Engineer: What is the target, and where does the binder sit on it?

Analyst: It is protein CTLA-2-beta-like, possibly one domain of it; CTLA-2 proteins resemble the propeptides that inhibit cathepsin-L-type proteases. The site combines a short strand, C61 to G63, with helix residues N42, I46 and Y53 and loop residues S59, F60, L64, N65, F67, S68, L70, P71 and E72.

Engineer: Here are the two chains, each numbered sequentially from its first residue.
Target: MASASPSPDPSLDAEWQEWKRKYEKTYSQDEEGHRRMVWEENKKKIEEHNAEYEQGMASFCMGLNEFSDLPE
Starting nanobody: QVQLQESGGGLVQPGGSLRLSCAASGSSFSIGSMGWYRQDPGKGRELVALIKSNGGTDYAGSVKGRFTISRDNAKNTVYLEMSSLKPEDTAVYYCNAATPLTRYYNAHFWGQGTQVTVSS

Modelled complex:
Amino acid sequence: MASASPSPDPSLDAEWQEWKRKYEKTYSQDEEGHRRMVWEENKKKIEEHNAEYEQGMASFCMGLNEFSDLPE
Amino acid sequence: QVQLQESGGGLVQPGGSLRLSCAASGSSFSIGSMGWYRQDPGKGRELVALIKSNGGTDYAGSVKGRFTISRDNAKNTVYLEMSSLKPEDTAVYYCNAATPLTRYYNAHFWGQGTQVTVSS
Repeated sequence: MASASPSPDPSLDAEWQEWKRKYEKTYSQDEEGHRRMVWEENKKKIEEHNAEYEQGMASFCMGLNEFSDLPE
Repeated sequence: QVQLQESGGGLVQPGGSLRLSCAASGSSFSIGSMGWYRQDPGKGRELVALIKSNGGTDYAGSVKGRFTISRDNAKNTVYLEMSSLKPEDTAVYYCNAATPLTRYYNAHFWGQGTQVTVSS
């Protein structure tokens, strides 16, 4: 069971705190790490799509919402 | 694919009024919210007003009481009634439409922008 867990990207800390404040998120100590990683995954997918949007390859951009931290 | 067409911008004197319109077309999506953003000279882009499909609204503090957003859901059209206009309202106004793409993130569609200039 030993595996390298992805660690949060520190460059996203400020945006994470702002997103949590905007949507009034409160997490237990055990939960926040998992929610942050789910949120980062969704943000990465958004950024990949939005790069295509900026190149004119997509007709809309994507954005986070209040559920972007939810595990499937 | 949603396309947004803005209209109604122009030159107006301080204290005047304008009405902006934005029509969404080509939609295979159910539009959830529509709104207006602006980018004025010397300032960053900011939300001006937002209206949800259920009629709920939100306004920037700088325009509250002077601007009114409304929506015709049958036409997928949003309106911004601007009154008591001030020189600081000068900006390019962009229409935005947002809808859930998945449960976990939204699609955002933008218009090309319409210029509003408030000058004596």

Analyst: The nanobody leans almost wholly on its CDR3. Binder residues N106 and H108 pair backbone to backbone with target G63 and C61, while L101, Y105, A107 and F109 cover greasy target side chains. The structures, and the direction of every binding change, are computer predictions that no experiment has confirmed.

Engineer: The starting design is the first parent. Take A98→S/H108→I, both in CDR3. What do the old residues do?

Analyst: A98 has no steady target contact, and H108 offers only its backbone pairing with C61. Predicted binding is improved, so this mutant becomes the parent. I108 keeps the pairing and also packs against C61, M62 and G63, while S98 still touches nothing. A greasy side chain probably suits this strand better than histidine, though the two mutations were not separated.

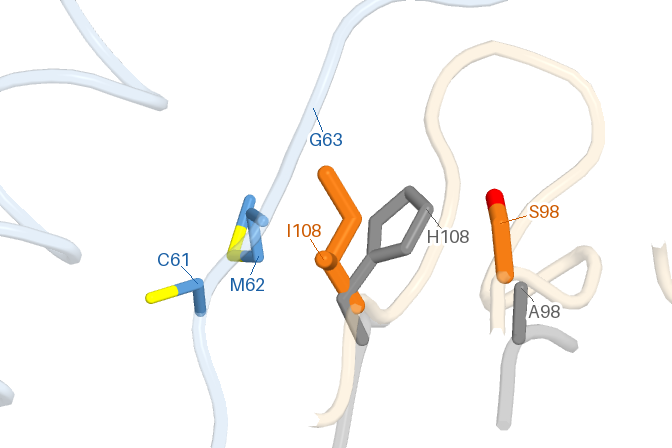
A98→S/H108→I beside target C61, M62 and G63, with the old side chains gray, the new ones orange and the target blue. Here and below, any dashes link polar atoms that lie close in one sampled model; some don't hold up in repeat predictions, and the text doesn't count them.

Engineer: Now N106→G. N106 pairs its backbone with G63 and hydrogen-bonds to N65.

Analyst: The calculation strongly disfavors it, and the parent stays. The model finds no reliable placement for G106. Glycine has no side chain to offer N65, and its flexibility may also loosen the loop.

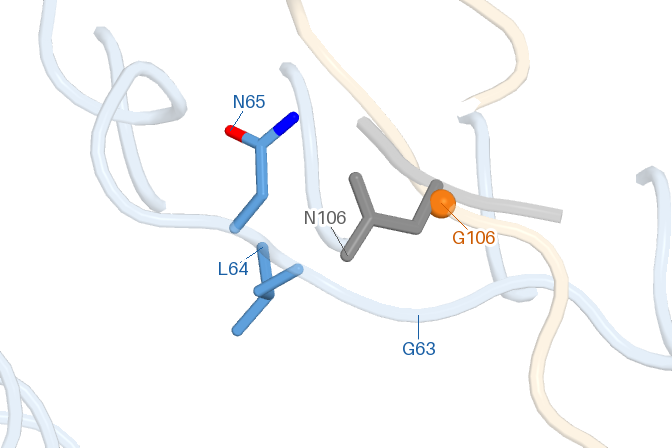
N106→G beside target G63, L64 and N65.

Engineer: What about Y105→E/I108→Y? Y105 lies on I46 and M62, and I108 on the strand.

Analyst: This mutant is less likely to bind, by the model, so the parent is kept. Neither new residue settles into a dependable position. A negative charge facing I46 and M62 is a plausible cause, but the pair can't be split here.

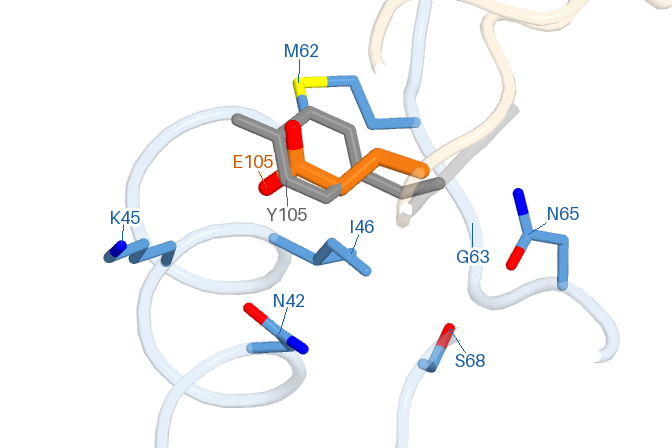
Y105→E, with target I46, M62 and neighboring residues.

Engineer: And N106→A, at the residue that bonds to G63 and N65?

Analyst: It scores far below the parent, which remains. A106 has no trustworthy pose. Alanine cannot hydrogen-bond through its side chain, so the likely loss is the polar link to N65.

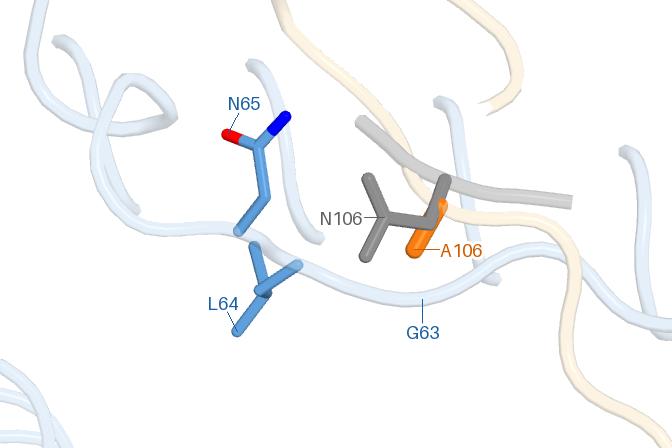
N106→A beside target G63, L64 and N65.

Engineer: L101→M swaps one greasy residue for another. What does L101 touch?

Analyst: It rests against F60 and M62. The mutation is computed to be unfavorable, and L101 stays in the parent. M101 isn't placed with confidence. Greasiness alone can't explain this; methionine's longer, more flexible chain may fit less well.

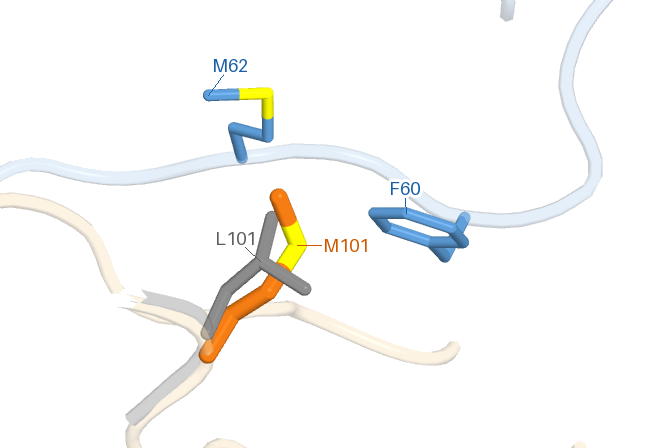
L101→M beside target F60 and M62.

Engineer: Then N106→Y, which puts a large ring where the G63 and N65 bonds are made.

Analyst: Predicted binding is greatly reduced, and the parent is unchanged. Y106 has no clear pose. Tyrosine can hydrogen-bond, so polarity isn't the whole story; its bulk probably doesn't fit where asparagine does.

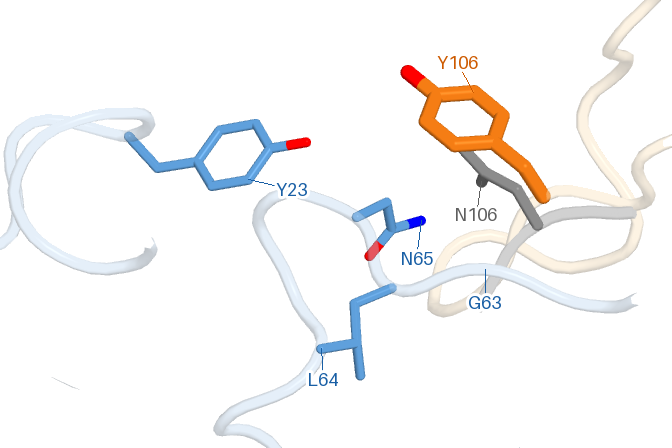
N106→Y beside target G63, L64, N65 and Y23.

Engineer: Consider R103→Q/N106→M. R103 bonds to N65 through its backbone and packs on F67; N106 has its usual bonds.

Analyst: The double mutant scores below the parent, so neither mutation is carried forward. Both new side chains are left without a confident position. Methionine can't replace asparagine's polar group, which may matter, but the share due to R103→Q is unknown.

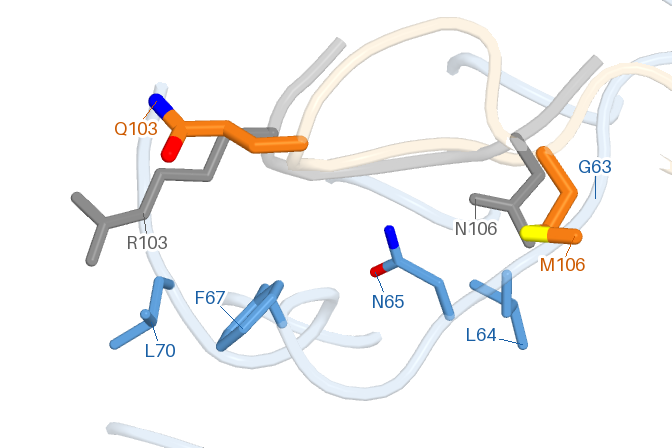
R103→Q/N106→M, with target G63, N65, F67 and nearby residues.

Engineer: K52→R/Y105→I reaches into CDR2 as well. What is there to lose?

Analyst: K52 has no steady contact, while Y105 covers I46 and M62. The calculation favors this mutant, which becomes the parent. I105 covers the same two residues, R52 still touches nothing, and Q1 of the binder now packs on F60. A compact greasy side chain seems to suit the 105 pocket, though the credit is shared.

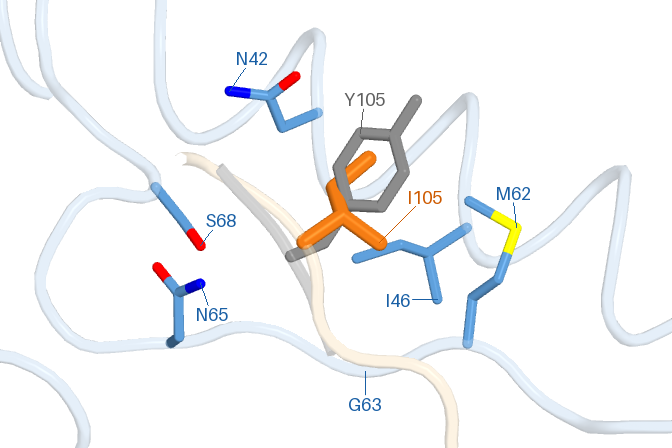
Y105→I, with target I46, M62 and surrounding residues.

Engineer: F109→S removes a ring that packs on F60. How does that fare?

Analyst: It is much less likely to bind, by the model, and the parent holds. S109 has no firm placement. Serine is small and polar, so it probably can't replace the ring's greasy cover over F60.

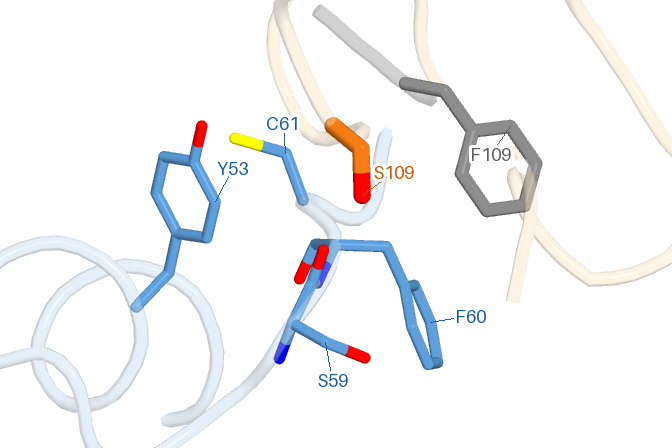
F109→S laid onto the earlier design's pose, near target Y53, S59, F60 and C61.

Engineer: And N106→Y/I108→H? In this parent, N106 also packs on N65, and I108 pairs with C61 and packs on C61 and M62.

Analyst: Predicted binding falls sharply, so the parent stays. Neither replacement has a reliable pose. N106→Y was just as harmful alone, so it may account for much of the loss; the histidine's part is unresolved.

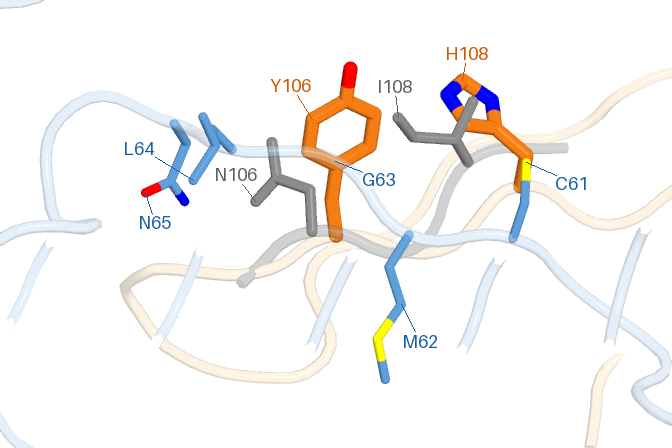
N106→Y/I108→H beside target C61, M62, G63 and N65.

Engineer: L101→R/R103→L moves the charge from 103 to 101. L101 packs on F60 and M62, and R103 bonds to N65 through its backbone.

Analyst: It is computed to be unfavorable, and the parent is kept. R101 holds F60 but loses M62. L103 keeps the backbone bond and gains F67, while Q1 leaves F60. A charged chain is probably a poor match for the greasy patch under 101, but the mutations act together.

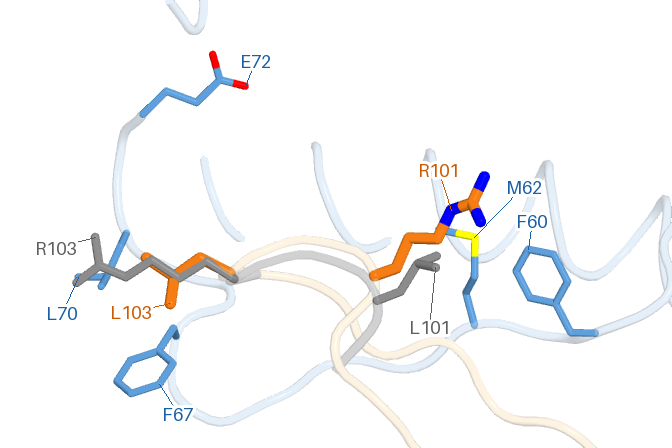
L101→R/R103→L, with target F60, M62, F67, L70 and E72.

Engineer: Now I108→Y by itself. I108 pairs with C61 and packs on C61 and M62.

Analyst: It scores below the parent, so I108 remains. Y108 keeps the backbone pairing but packs on M62 and G63 instead of C61, and Q1 loses F60. The bulkier, more polar ring may simply fit the strand less snugly.

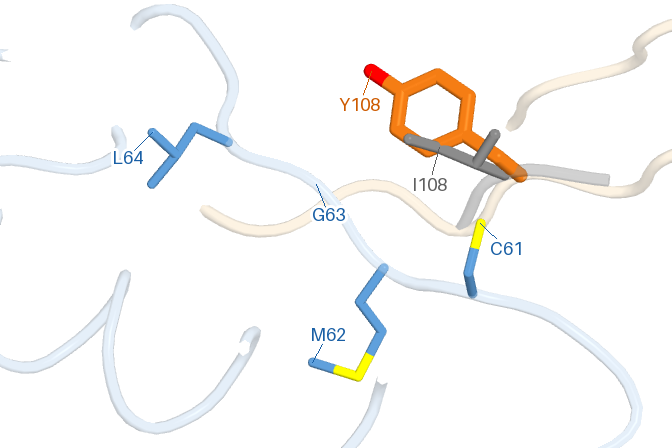
I108→Y beside target C61, M62, G63 and L64.

Engineer: L101→V/N106→Q makes two conservative changes, at the F60 and M62 contact and at the G63 and N65 bonds. Does the mutant hold up?

Analyst: Predicted binding is reduced, and the parent stands. Q106 reproduces all of asparagine's contacts. V101 keeps F60 but loses M62, and Q1 loses F60 too. Valine's shorter side chain is the likelier weakness, though glutamine's extra length isn't cleared.

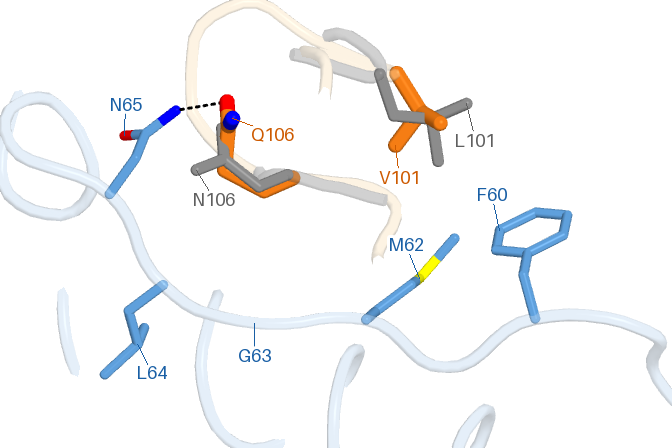
L101→V/N106→Q beside target F60, M62, G63 and N65.

Engineer: Y104→N trades a ring for a small amide. Y104 packs on F67, L70 and E72, and its backbone bonds to S68.

Analyst: The calculation favors it, so it becomes the parent. N104 keeps the S68 bond and the packing on F67 and E72. Its side chain also bonds to N42 and to the backbone of L70, while R103's side chain reaches the backbone of P71. Q1 loses F60. The new polar bonds probably outweigh the lost ring.

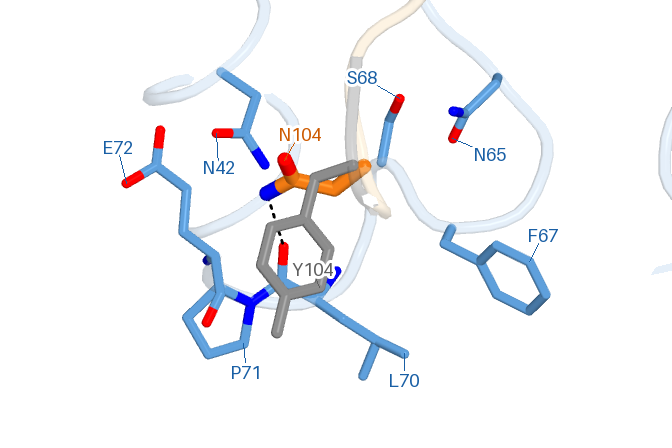
Y104→N, with target N42, F67, S68, L70, P71 and E72.

Engineer: What of L101→I/A107→W? L101 touches F60 and M62; A107 touches F60.

Analyst: This one is less likely to bind, by the model, and is dropped. I101 keeps only M62, while W107 covers both F60 and M62. The contacts don't clearly explain the loss; tryptophan's bulk may crowd the loop.

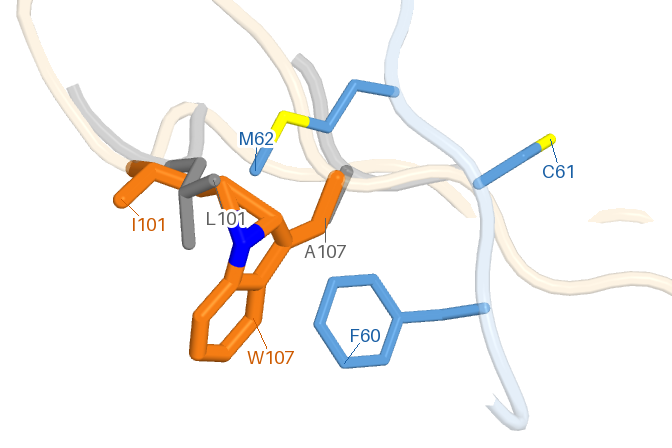
L101→I/A107→W beside target F60, C61 and M62.

Engineer: And I105→F/I108→M? I105 packs on I46 and M62, and I108 pairs with C61 and packs on it.

Analyst: The calculation disfavors the pair, so the parent stays. Yet F105 touches more: N42, K45, I46, M62 and E72. M108 keeps its pairing and packs on C61, M62 and G63. Meanwhile N104 gives up N42 and F67 packing for bonds to the backbones of F67 and P71, and N106 stops packing on N65. The larger ring may disturb its polar neighbors.

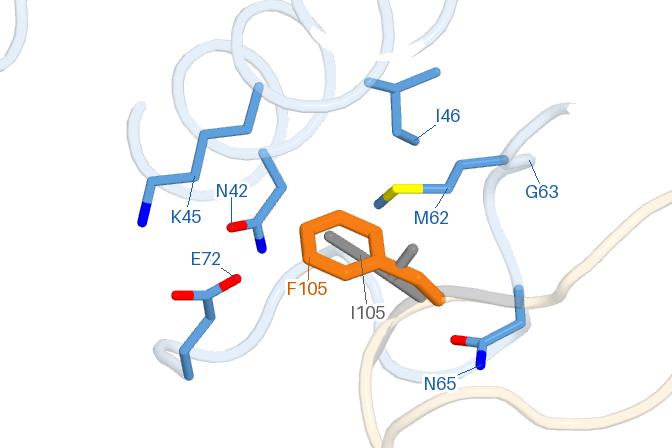
I105→F, with target N42, K45, I46, M62 and E72.

Engineer: I31→R is in CDR1, where I31 has no steady target contact. Does it matter?

Analyst: Predicted binding is improved, and the mutant becomes the parent. R31 touches nothing steady either, so the contacts don't explain the gain. The target carries more acidic than basic residues, so a general charge attraction is possible.

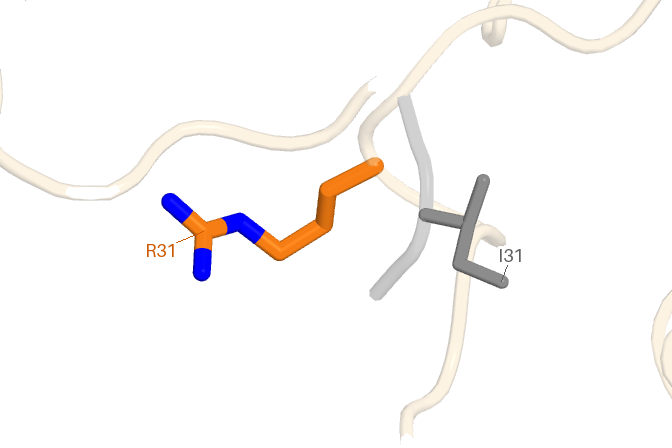
I31→R, with the old binder laid onto the new pose and no target residue close enough to draw.

Engineer: Which design finishes on top?

Analyst: That last mutant. It carries I31→R, K52→R, A98→S, Y104→N, Y105→I and H108→I, and is predicted to bind far better than the starting design.
Final nanobody: QVQLQESGGGLVQPGGSLRLSCAASGSSFSRGSMGWYRQDPGKGRELVALIRSNGGTDYAGSVKGRFTISRDNAKNTVYLEMSSLKPEDTAVYYCNASTPLTRNINAIFWGQGTQVTVSS

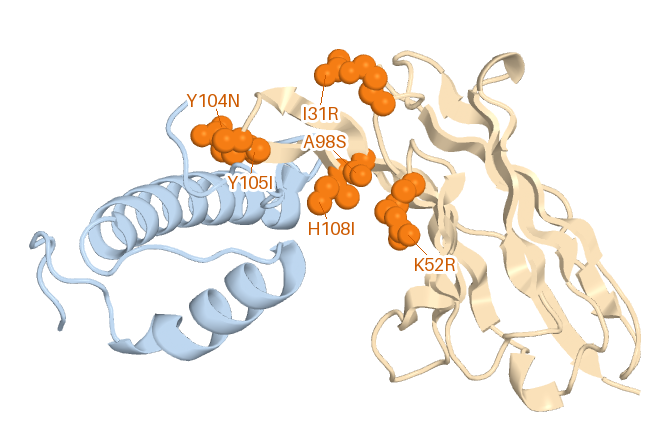
The whole final complex, target pale blue and binder pale orange, with side chains that differ from the start as orange spheres.

Engineer: So what does this target want from a binder?

Analyst: The predictions favor a CDR3 that pairs with the C61 to G63 strand and places greasy side chains beside it. Position 106 wants asparagine: glycine, alanine and tyrosine each fail badly alone, while methionine and glutamine lose only in company. Position 108 favors isoleucine over tyrosine; its advantage over histidine, and methionine's shortfall, come from joint changes. At 101, leucine beats methionine outright, and valine, isoleucine and arginine all sit in losing pairs. Position 109 needs greasy cover for F60, which serine can't give.

At 105, compact isoleucine looks best, with glutamate and phenylalanine both in losing pairs. Position 104 favors a small polar side chain that can reach N42 and the L70 backbone. Keeping R103 and A107 is the safer choice, though their replacements were tested only in pairs. Avoid charge against the greasy patch, bulk at 106, and judging a mutation by its number of contacts.